Student: The target is a xylose isomerase-like TIM barrel domain-containing protein from Clostridium: MVVKIIIVTSLGVTVYIENNSIIDTINYKPDDLKIIFDRNPKAELLLDIAHIDSYEHLKEIINIKYPKCLHIADKHFSAKHEHLPIGEGDLDFELIFSQHLSNLEGRIILEVIGDNAVITNSKDKILKAILSAK

The starting design is a 73-residue minibinder: MPAVTKRIIIERNKDGTFDLEIFDPEDADEPLEKFPSMTLEELERKLRALGLGDVVLDMMEAFPDADRYIVAA

Predicted structure:
């Protein structure tokens, strides 16, 4: 009898799918993300909050796959693609963390471009929003 | 929680070959590795060696009109 031992192919690689902004042709539409995650249930969502166009869009995405990692920046809802310092756009982060991401236990990555003061200010606002959301 | 340590971009060329580039997620200007002008078979082997094969090849089948595919790992 020949025994072939197959070593686990999942050694150390988790694949993340990031939701794109409307300027990209793939990973933007919730229906497209659903196709990917239904066929690849081991893949994880890297949710970029600055790629949403509405809170309903956010809700549709996370109902398909709850994220284990976030990219966070601000945006105006009217912008197709934008990553602003926290507080300079339209996003209500207290609402996001209280109503949509209250169960998040993953990493949060701030994607704000700026000097240390801009980055620190954005970090403080996000931390405050998380704490206020409980 | 595992950190995302790589961004992988696959682009379809007009001649039907594929470019695969691997980036540090913090450095978008220069790839850590570049694999140009691969046939589909070469791309499949590379993706499977990276542990990306099932997901990326499925994305390519589902969305064949896309000029590029982007994943993180």
């Amino acid at each position: 009898m020949v025994v072939k031992i197959i070593i686990v192919t999942s050694l150390g690689v988790t694949v993340y799918i990031e939701n794109n902004s409307i300027i990209d042709t793939i990973n933007y539409k919730p229906d497209d993300l659903k196709i990917i995650f239904d066929r690849n249930p081991k893949a994880e969502l890297l949710l970029d909050i600055a790629h949403i166009d509405s809170y309903e869009h956010l809700k549709e995405i996370i109902n398909i796959k709850y994220p284990k990692c976030l990219h966070i920046a601000d945006k105006h809802f009217s912008a197709k693609h934008e990553h602003l310092p926290i507080g300079e756009g339209d996003l209500d982060f207290e609402l996001i963390f209280s109503q949509h991401l209250s169960n998040l236990e993953g990493r949060i990555i701030l994607e704000v471009i700026g000097d240390n003061a801009v980055i620190t200010n954005s970090k403080d606002k996000i931390l405050k929003a998380i704490l206020s959301a409980k | 929680m595992p950190a995302v340590t790589k961004r992988i971009i696959i682009e379809r060329n007009k001649d039907g070959t594929f470019d695969l580039e691997i980036f540090d997620p913090e450095d978008a200007d220069e790839p850590l590795e570049k694999f140009p002008s691969m046939t589909l078979e070469e791309l499949e082997r590379k993706l499977r060696a990276l542990g990306l094969g099932d997901v990326v090849l499925d994305m390519m089948e589902a969305f064949p009109d896309a000029d590029r595919y982007i994943v993180a790992a």

Where do they meet?

Tutor: The binder's fourth strand runs alongside the target strand bearing V15 and Y16. Its second helix and the following loop lie against target I26, D32, I36, R39 and N40, while its N-terminal loop reaches Y16, G106 and R107. All structures and binding effects here are model predictions, not experimental findings.

Student: What does M1A+D54V do to the binder?

Tutor: It is expected to reduce affinity, so the starting design remains the current lead. Binder M1 originally rests against target G106 and R107, and helical D54 grazes target N40. The variant cannot be placed reliably, and neither substitution can be singled out.

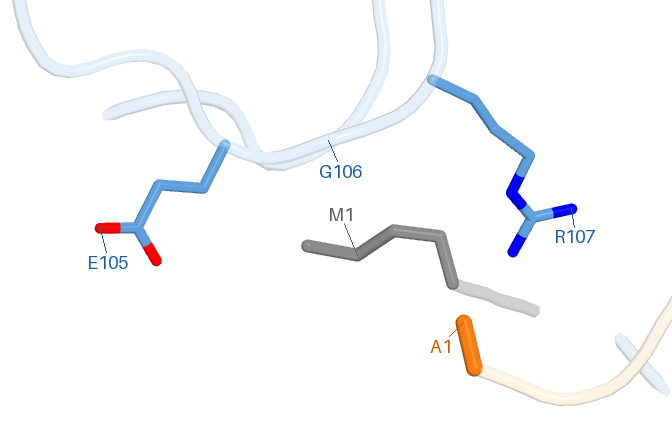
M1A near target E105, G106 and R107, with the old side chain gray, the new one orange and target residues blue. Only one of the repeated predictions is pictured each time, with dashes for its possible hydrogen bonds; a bond that most other predictions lack is treated as absent in the text.

Student: And A62V+A72Y?

Tutor: This design is expected to enhance affinity greatly and becomes the current lead. In the binder's second helix, A62 only brushes target I35, whereas valine fits against I35, I36 and R39. In the fourth strand, tyrosine keeps alanine's backbone hydrogen bond with target Y16, hydrogen-bonds to E18 and lies against E18, L46 and H71. Both larger side chains probably cover underused surface. The binder also shifts, bringing its V55 against target I17 and its A66 against I26.

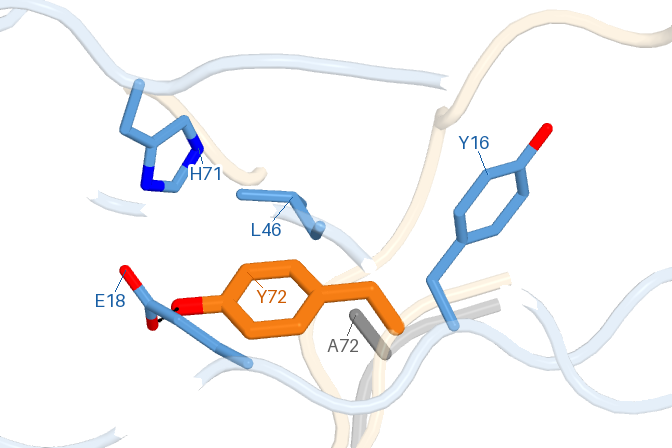
A72Y with target Y16, E18, L46 and H71.

Student: How does Y72K+A73Y compare?

Tutor: A large reduction in affinity is expected. Lysine replaces the ring beside target L46 and H71 with a flexible, charged chain, and tyrosine adds bulk where binder A73 skims target V13 and T14. Either could be disruptive, but no dependable binding arrangement emerges.

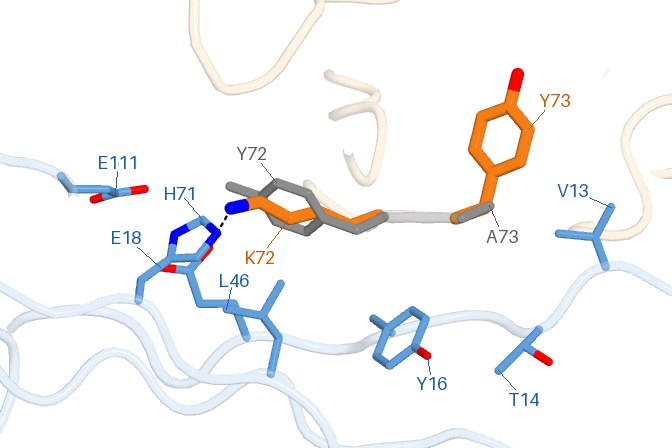
Y72K+A73Y with target V13, T14, Y16, E18, L46, H71 and E111.

Student: What about A3D?

Tutor: Predicted affinity is essentially unchanged, and the current lead stays. Binder A3, in the N-terminal loop, has no lasting target contact, and aspartate only grazes Y16. A salt bridge from binder R7 to target E111 disappears, apparently at little cost.

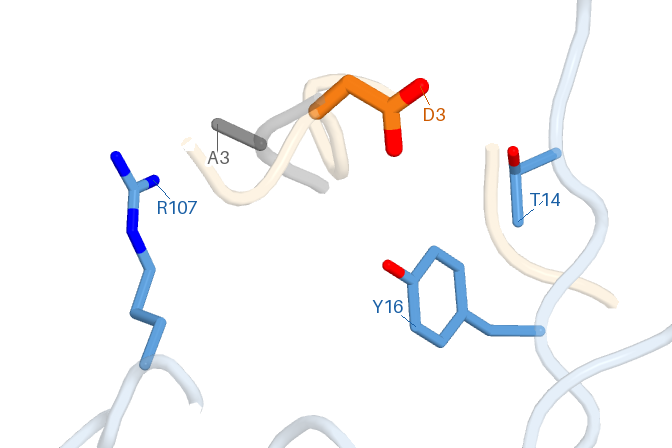
A3D with target T14, Y16 and R107.

Student: What happens with F63L+Y72I?

Tutor: Affinity is expected to fall sharply. In the current lead, binder loop residue F63 covers target I26, D32 and I36, while Y72 covers L46 and H71. Both replacements are hydrophobic but smaller and nonaromatic, so lost coverage may matter, though the variant's position is too uncertain to tell.

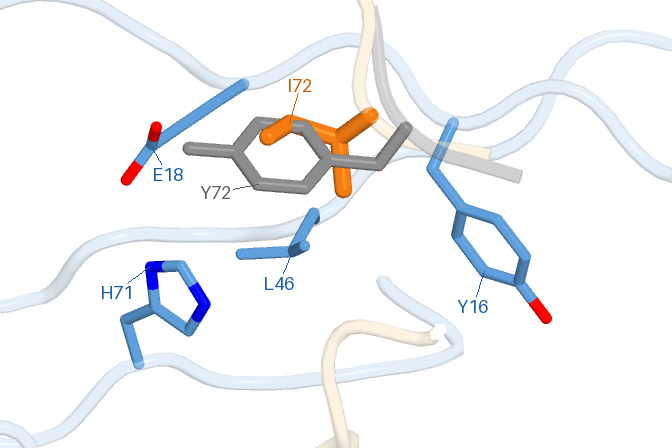
Y72I, laid onto the earlier design's pose, with target Y16, E18, L46 and H71.

Student: And V62A on its own?

Tutor: The reversion is expected to reduce affinity. Valine's contacts with target I35, I36 and R39 dwindle to glancing ones with the two isoleucines, and binder R7 loses its bridge to target E111. This isolates a contribution from V62, probably through fuller contact with the target helix.

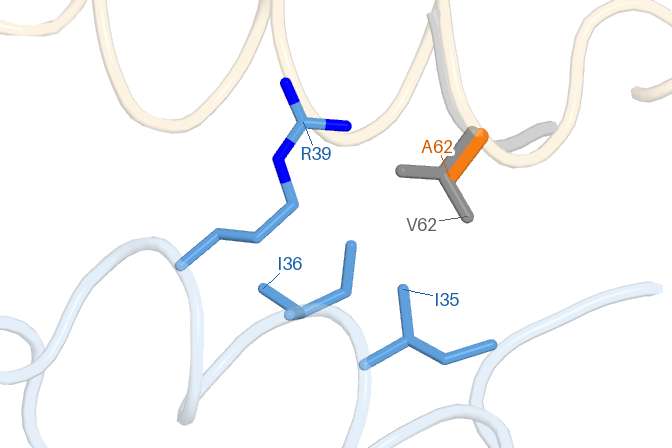
V62A with target I35, I36 and R39.

Student: What does P25A+Y72A do?

Tutor: It is expected to reduce affinity. Binder loop position 25 has no consistent target contact either way. A72 keeps the backbone bond to target Y16 but gives up the contacts with E18, L46 and H71, although binder R7 gains a salt bridge to E18. Losing tyrosine is the likelier cause, but an effect on the binder's loop remains possible.

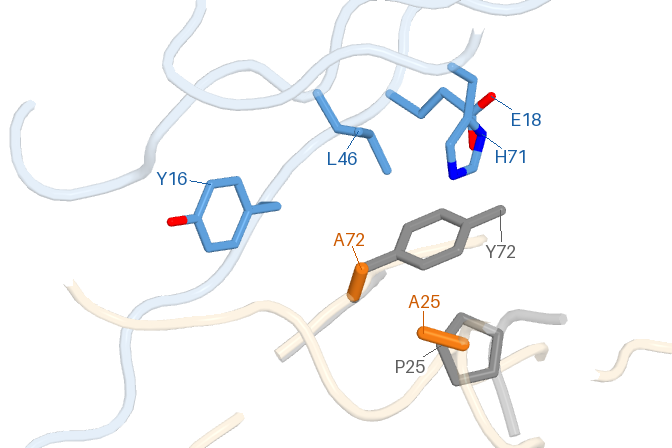
P25A+Y72A, with target Y16, E18, L46 and H71 drawn.

Student: How about D54R?

Tutor: No real change in affinity is expected, and it is not kept. Both side chains merely brush target N40, which may explain why reversing the charge is tolerated. Binder D58 loses its salt bridge to target R39, and binder A66 its contact with I26, with little net effect.

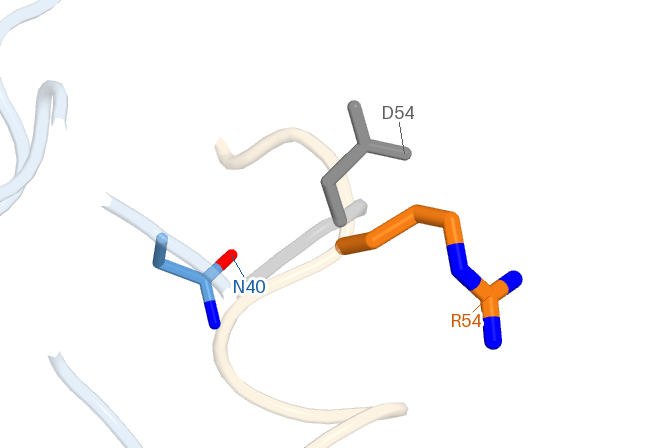
D54R beside target N40.

Student: And V55Y+Y72S?

Tutor: Together they are expected to reduce affinity greatly, and the binding position becomes uncertain. Helical binder V55 nestles among target V15, I17 and N40, where tyrosine may be too bulky. Serine at 72 is too short to cover what tyrosine does. Their separate effects are unknown.

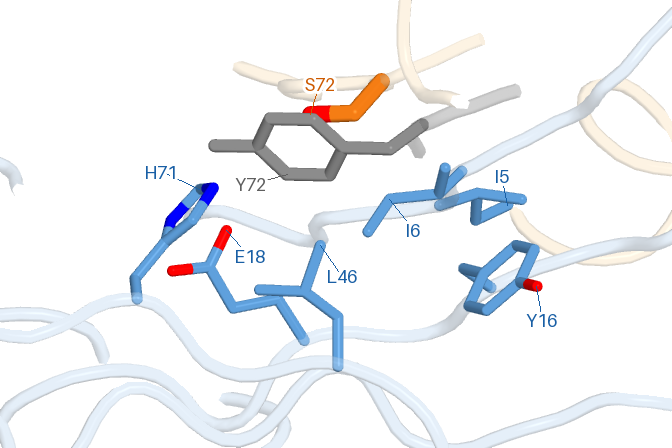
Y72S with target I5, I6, Y16, E18, L46 and H71.

Student: What follows from R68E+Y72K?

Tutor: Expected affinity drops steeply, with no trustworthy placement. Binder R68, in the fourth strand, only skims target I26 before its charge is reversed. Lysine at 72 has now fared poorly with two different partners, suggesting that it suits the patch around target L46 badly, despite E18 nearby.

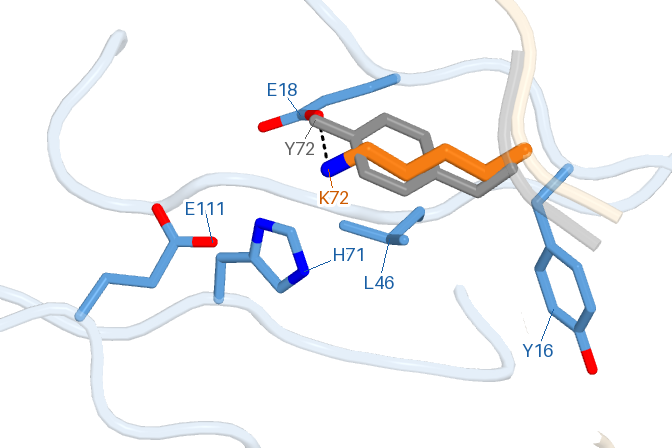
Y72K with target Y16, E18, L46, H71 and E111.

Student: What about G51Y+Y72V?

Tutor: That pair is expected to reduce affinity substantially. Binder loop residue G51 lies just within reach of target V13 and V15, and tyrosine could crowd them or strain the loop. Valine at 72 lacks tyrosine's reach and hydroxyl. Without a reliable arrangement, these remain possibilities.

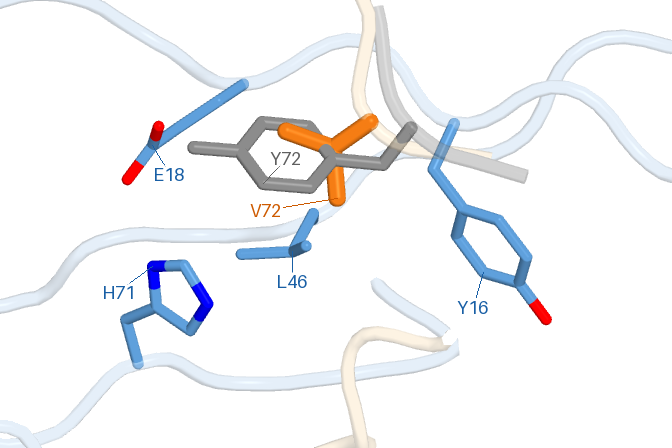
Y72V, laid onto the earlier design's pose, with target Y16, E18, L46 and H71.

Student: And D58T?

Tutor: It is expected to enhance affinity and becomes the current lead. Helical binder D58 forms a salt bridge with target R39 and a hydrogen bond with N40. Threonine keeps the hydrogen bond and settles against I36 and R39, so a small, partly nonpolar side chain seems to suit this spot better than a charge.

Elsewhere, binder V55 gains a backbone hydrogen bond to target N40, and binder F63 reaches N27. Binder V62 loses contact with target I36 and R39, and the bridge from binder R7 to target E111 goes.

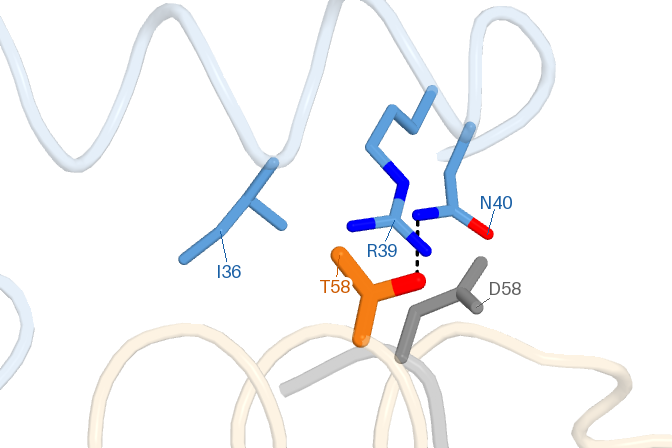
D58T with target I36, R39 and N40.

Student: How does E61W+V71Y fare?

Tutor: A major loss of affinity is expected. Helical binder E61 trades its salt bridge with target R39 for tryptophan's faint contact with I35 and R39. In the fourth strand, tyrosine touches target V15 just as valine does. The added bulk finds no substantial new partners and may fit awkwardly, but the contacts do not settle the cause.

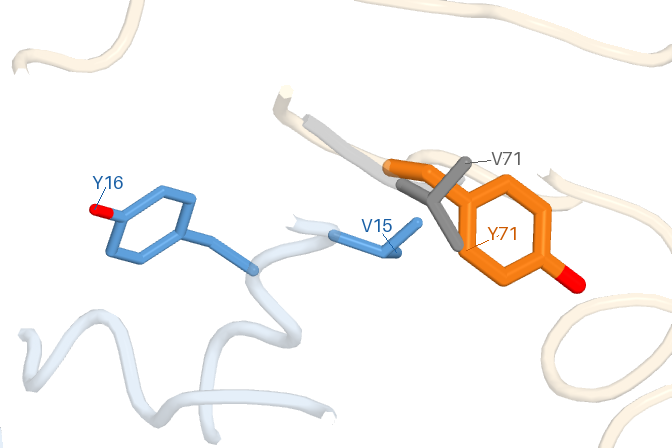
V71Y with target V15 and Y16.

Student: What does A3V do?

Tutor: Affinity is expected to stay about the same, so it is not adopted. Valine firms up alanine's glancing contact with target R107, but neighboring binder V4 loses target C69. The two effects may cancel.

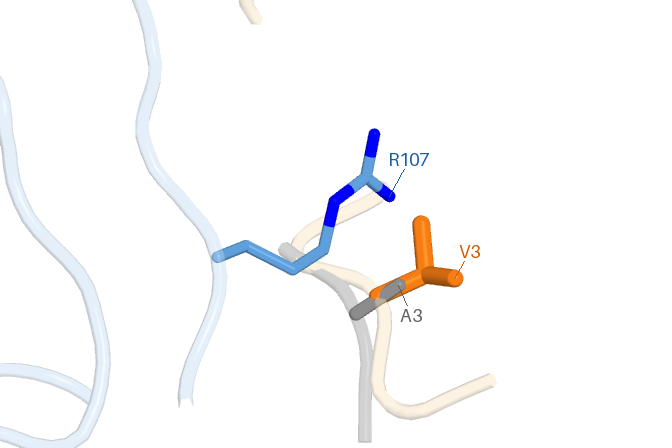
A3V beside target R107.

Student: And L52A+E61I?

Tutor: Predicted affinity holds steady, as does the current lead. Binder loop position 52 largely withdraws from target V15, and isoleucine at 61 cannot form the bridge to R39. Binder M1 gains contact with target Y16 and C69, including a backbone hydrogen bond to Y16, while binder V4 loses both residues and Y72 no longer lies against E18. The bridge appears dispensable here, though the rearrangement may compensate.

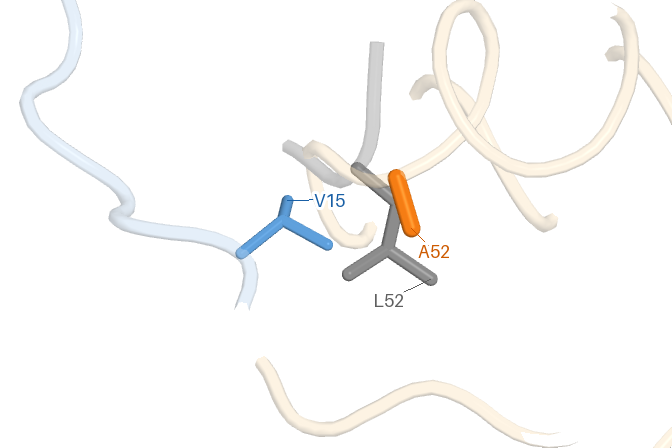
L52A beside target V15.

Student: What about M1G+Y72L?

Tutor: This design is expected to leave affinity roughly unchanged and is not carried forward. Glycine gives up methionine's contact with target G106, and binder V4 loses target C69. Leucine at 72 keeps the backbone bond to target Y16 and the contact with L46, but not E18 or H71. So an aromatic ring is not essential in this design, and nonpolar contact with L46 may be much of what tyrosine provides.

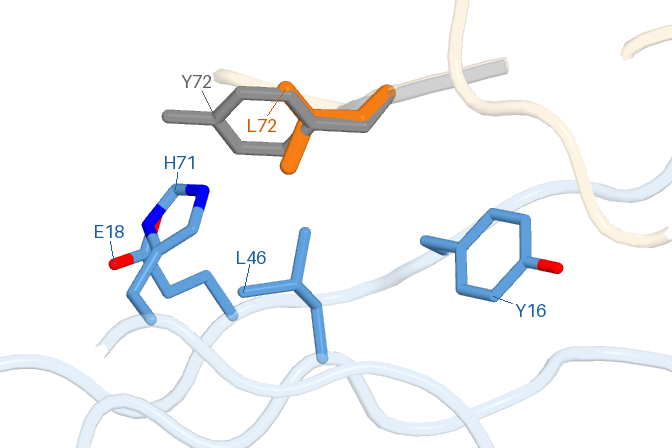
Y72L with target Y16, E18, L46 and H71.

Student: How does P2Q+V71T compare?

Tutor: Reduced affinity is expected. Binder P2 grazes target Y16, whereas glutamine hydrogen-bonds to T14. Threonine at 71 swaps valine's contact with target V15 for a hydrogen bond to the Y16 backbone. The new bonds may not repay the lost nonpolar contact or proline's rigidity.

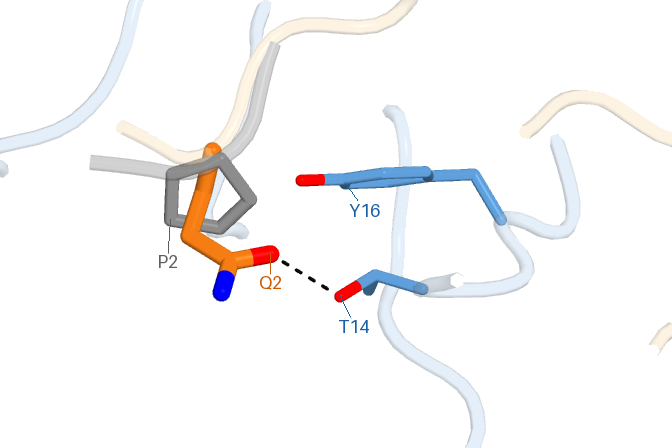
P2Q with target T14 and Y16.

Student: And Y72E?

Tutor: This single substitution is expected to reduce affinity greatly, and the complex can no longer be modelled with confidence. Tyrosine hydrogen-bonds to target E18 and covers L46 and H71. Glutamate would put a negative charge beside acidic E18 and nonpolar L46, a plausible mismatch with both.

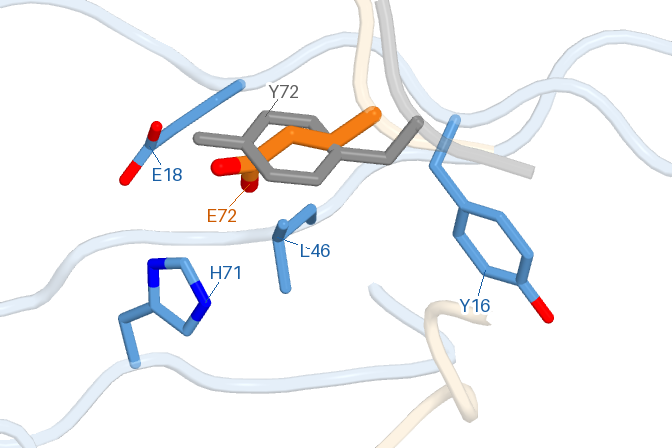
Y72E, laid onto the earlier design's pose, with target Y16, E18, L46 and H71.

Student: What happens with M1S+V4P?

Tutor: It is expected to enhance affinity and becomes the current lead. Binder position 1 exchanges methionine's contact with target G106 for serine's light touch on Y16. Proline at 4 rests against target Y16 and C69, just as valine does. It might stiffen the loop, but the contacts do not explain the gain, and neither substitution is isolated.

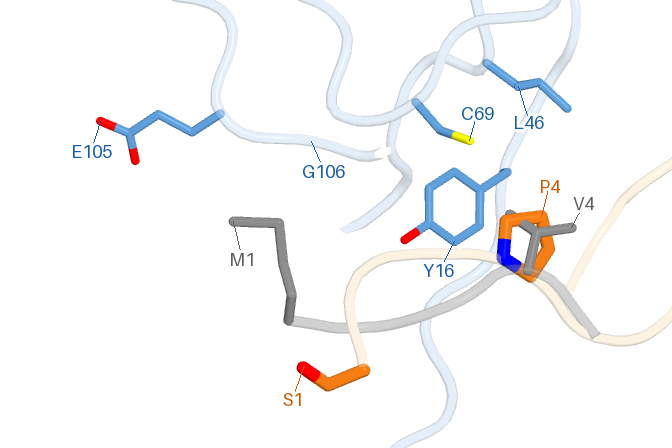
M1S+V4P with target Y16, L46, C69, E105 and G106.

Student: Which design is best overall?

Tutor: That one, carrying M1S+V4P+D58T+A62V+A72Y: SPAPTKRIIIERNKDGTFDLEIFDPEDADEPLEKFPSMTLEELERKLRALGLGDVVLTMMEVFPDADRYIVYA

Its interface is confidently modelled, and its predicted affinity is far above that of the starting design.

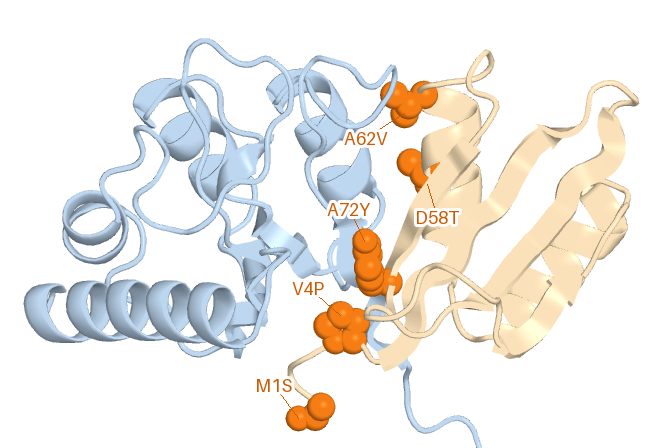
The final complex, with the target pale blue, the binder pale orange and side chains that differ from the start as orange spheres.

Student: So what does this target want from a binder?

Tutor: Along the target strand, the predictions favor a backbone bond from binder position 72 to Y16, with a side chain that reaches L46. Tyrosine also engages E18 and H71, and leucine appears tolerated. They favor keeping compact, nonpolar valines at binder 55 and 71 against target V15.

Along the target helix, they favor threonine at binder 58, touching I36 and R39 while bonding to N40, and valine over alanine at 62, which ends up against D32. Binder M59 covers target I36, and F63 covers I26, N27 and D32. In the binder's N-terminal loop, S1 and P4 are favored as a pair, while position 3 is permissive.

The clearest thing to avoid is glutamate at binder 72. Designs with lysine, serine, alanine, valine or isoleucine there also fare worse, as do those with tyrosine at 51, 55, 71 or 73, though each carries a second substitution. Overall, the predictions favor well-fitted nonpolar contact supported by a few hydrogen bonds, with individual salt bridges appearing less important.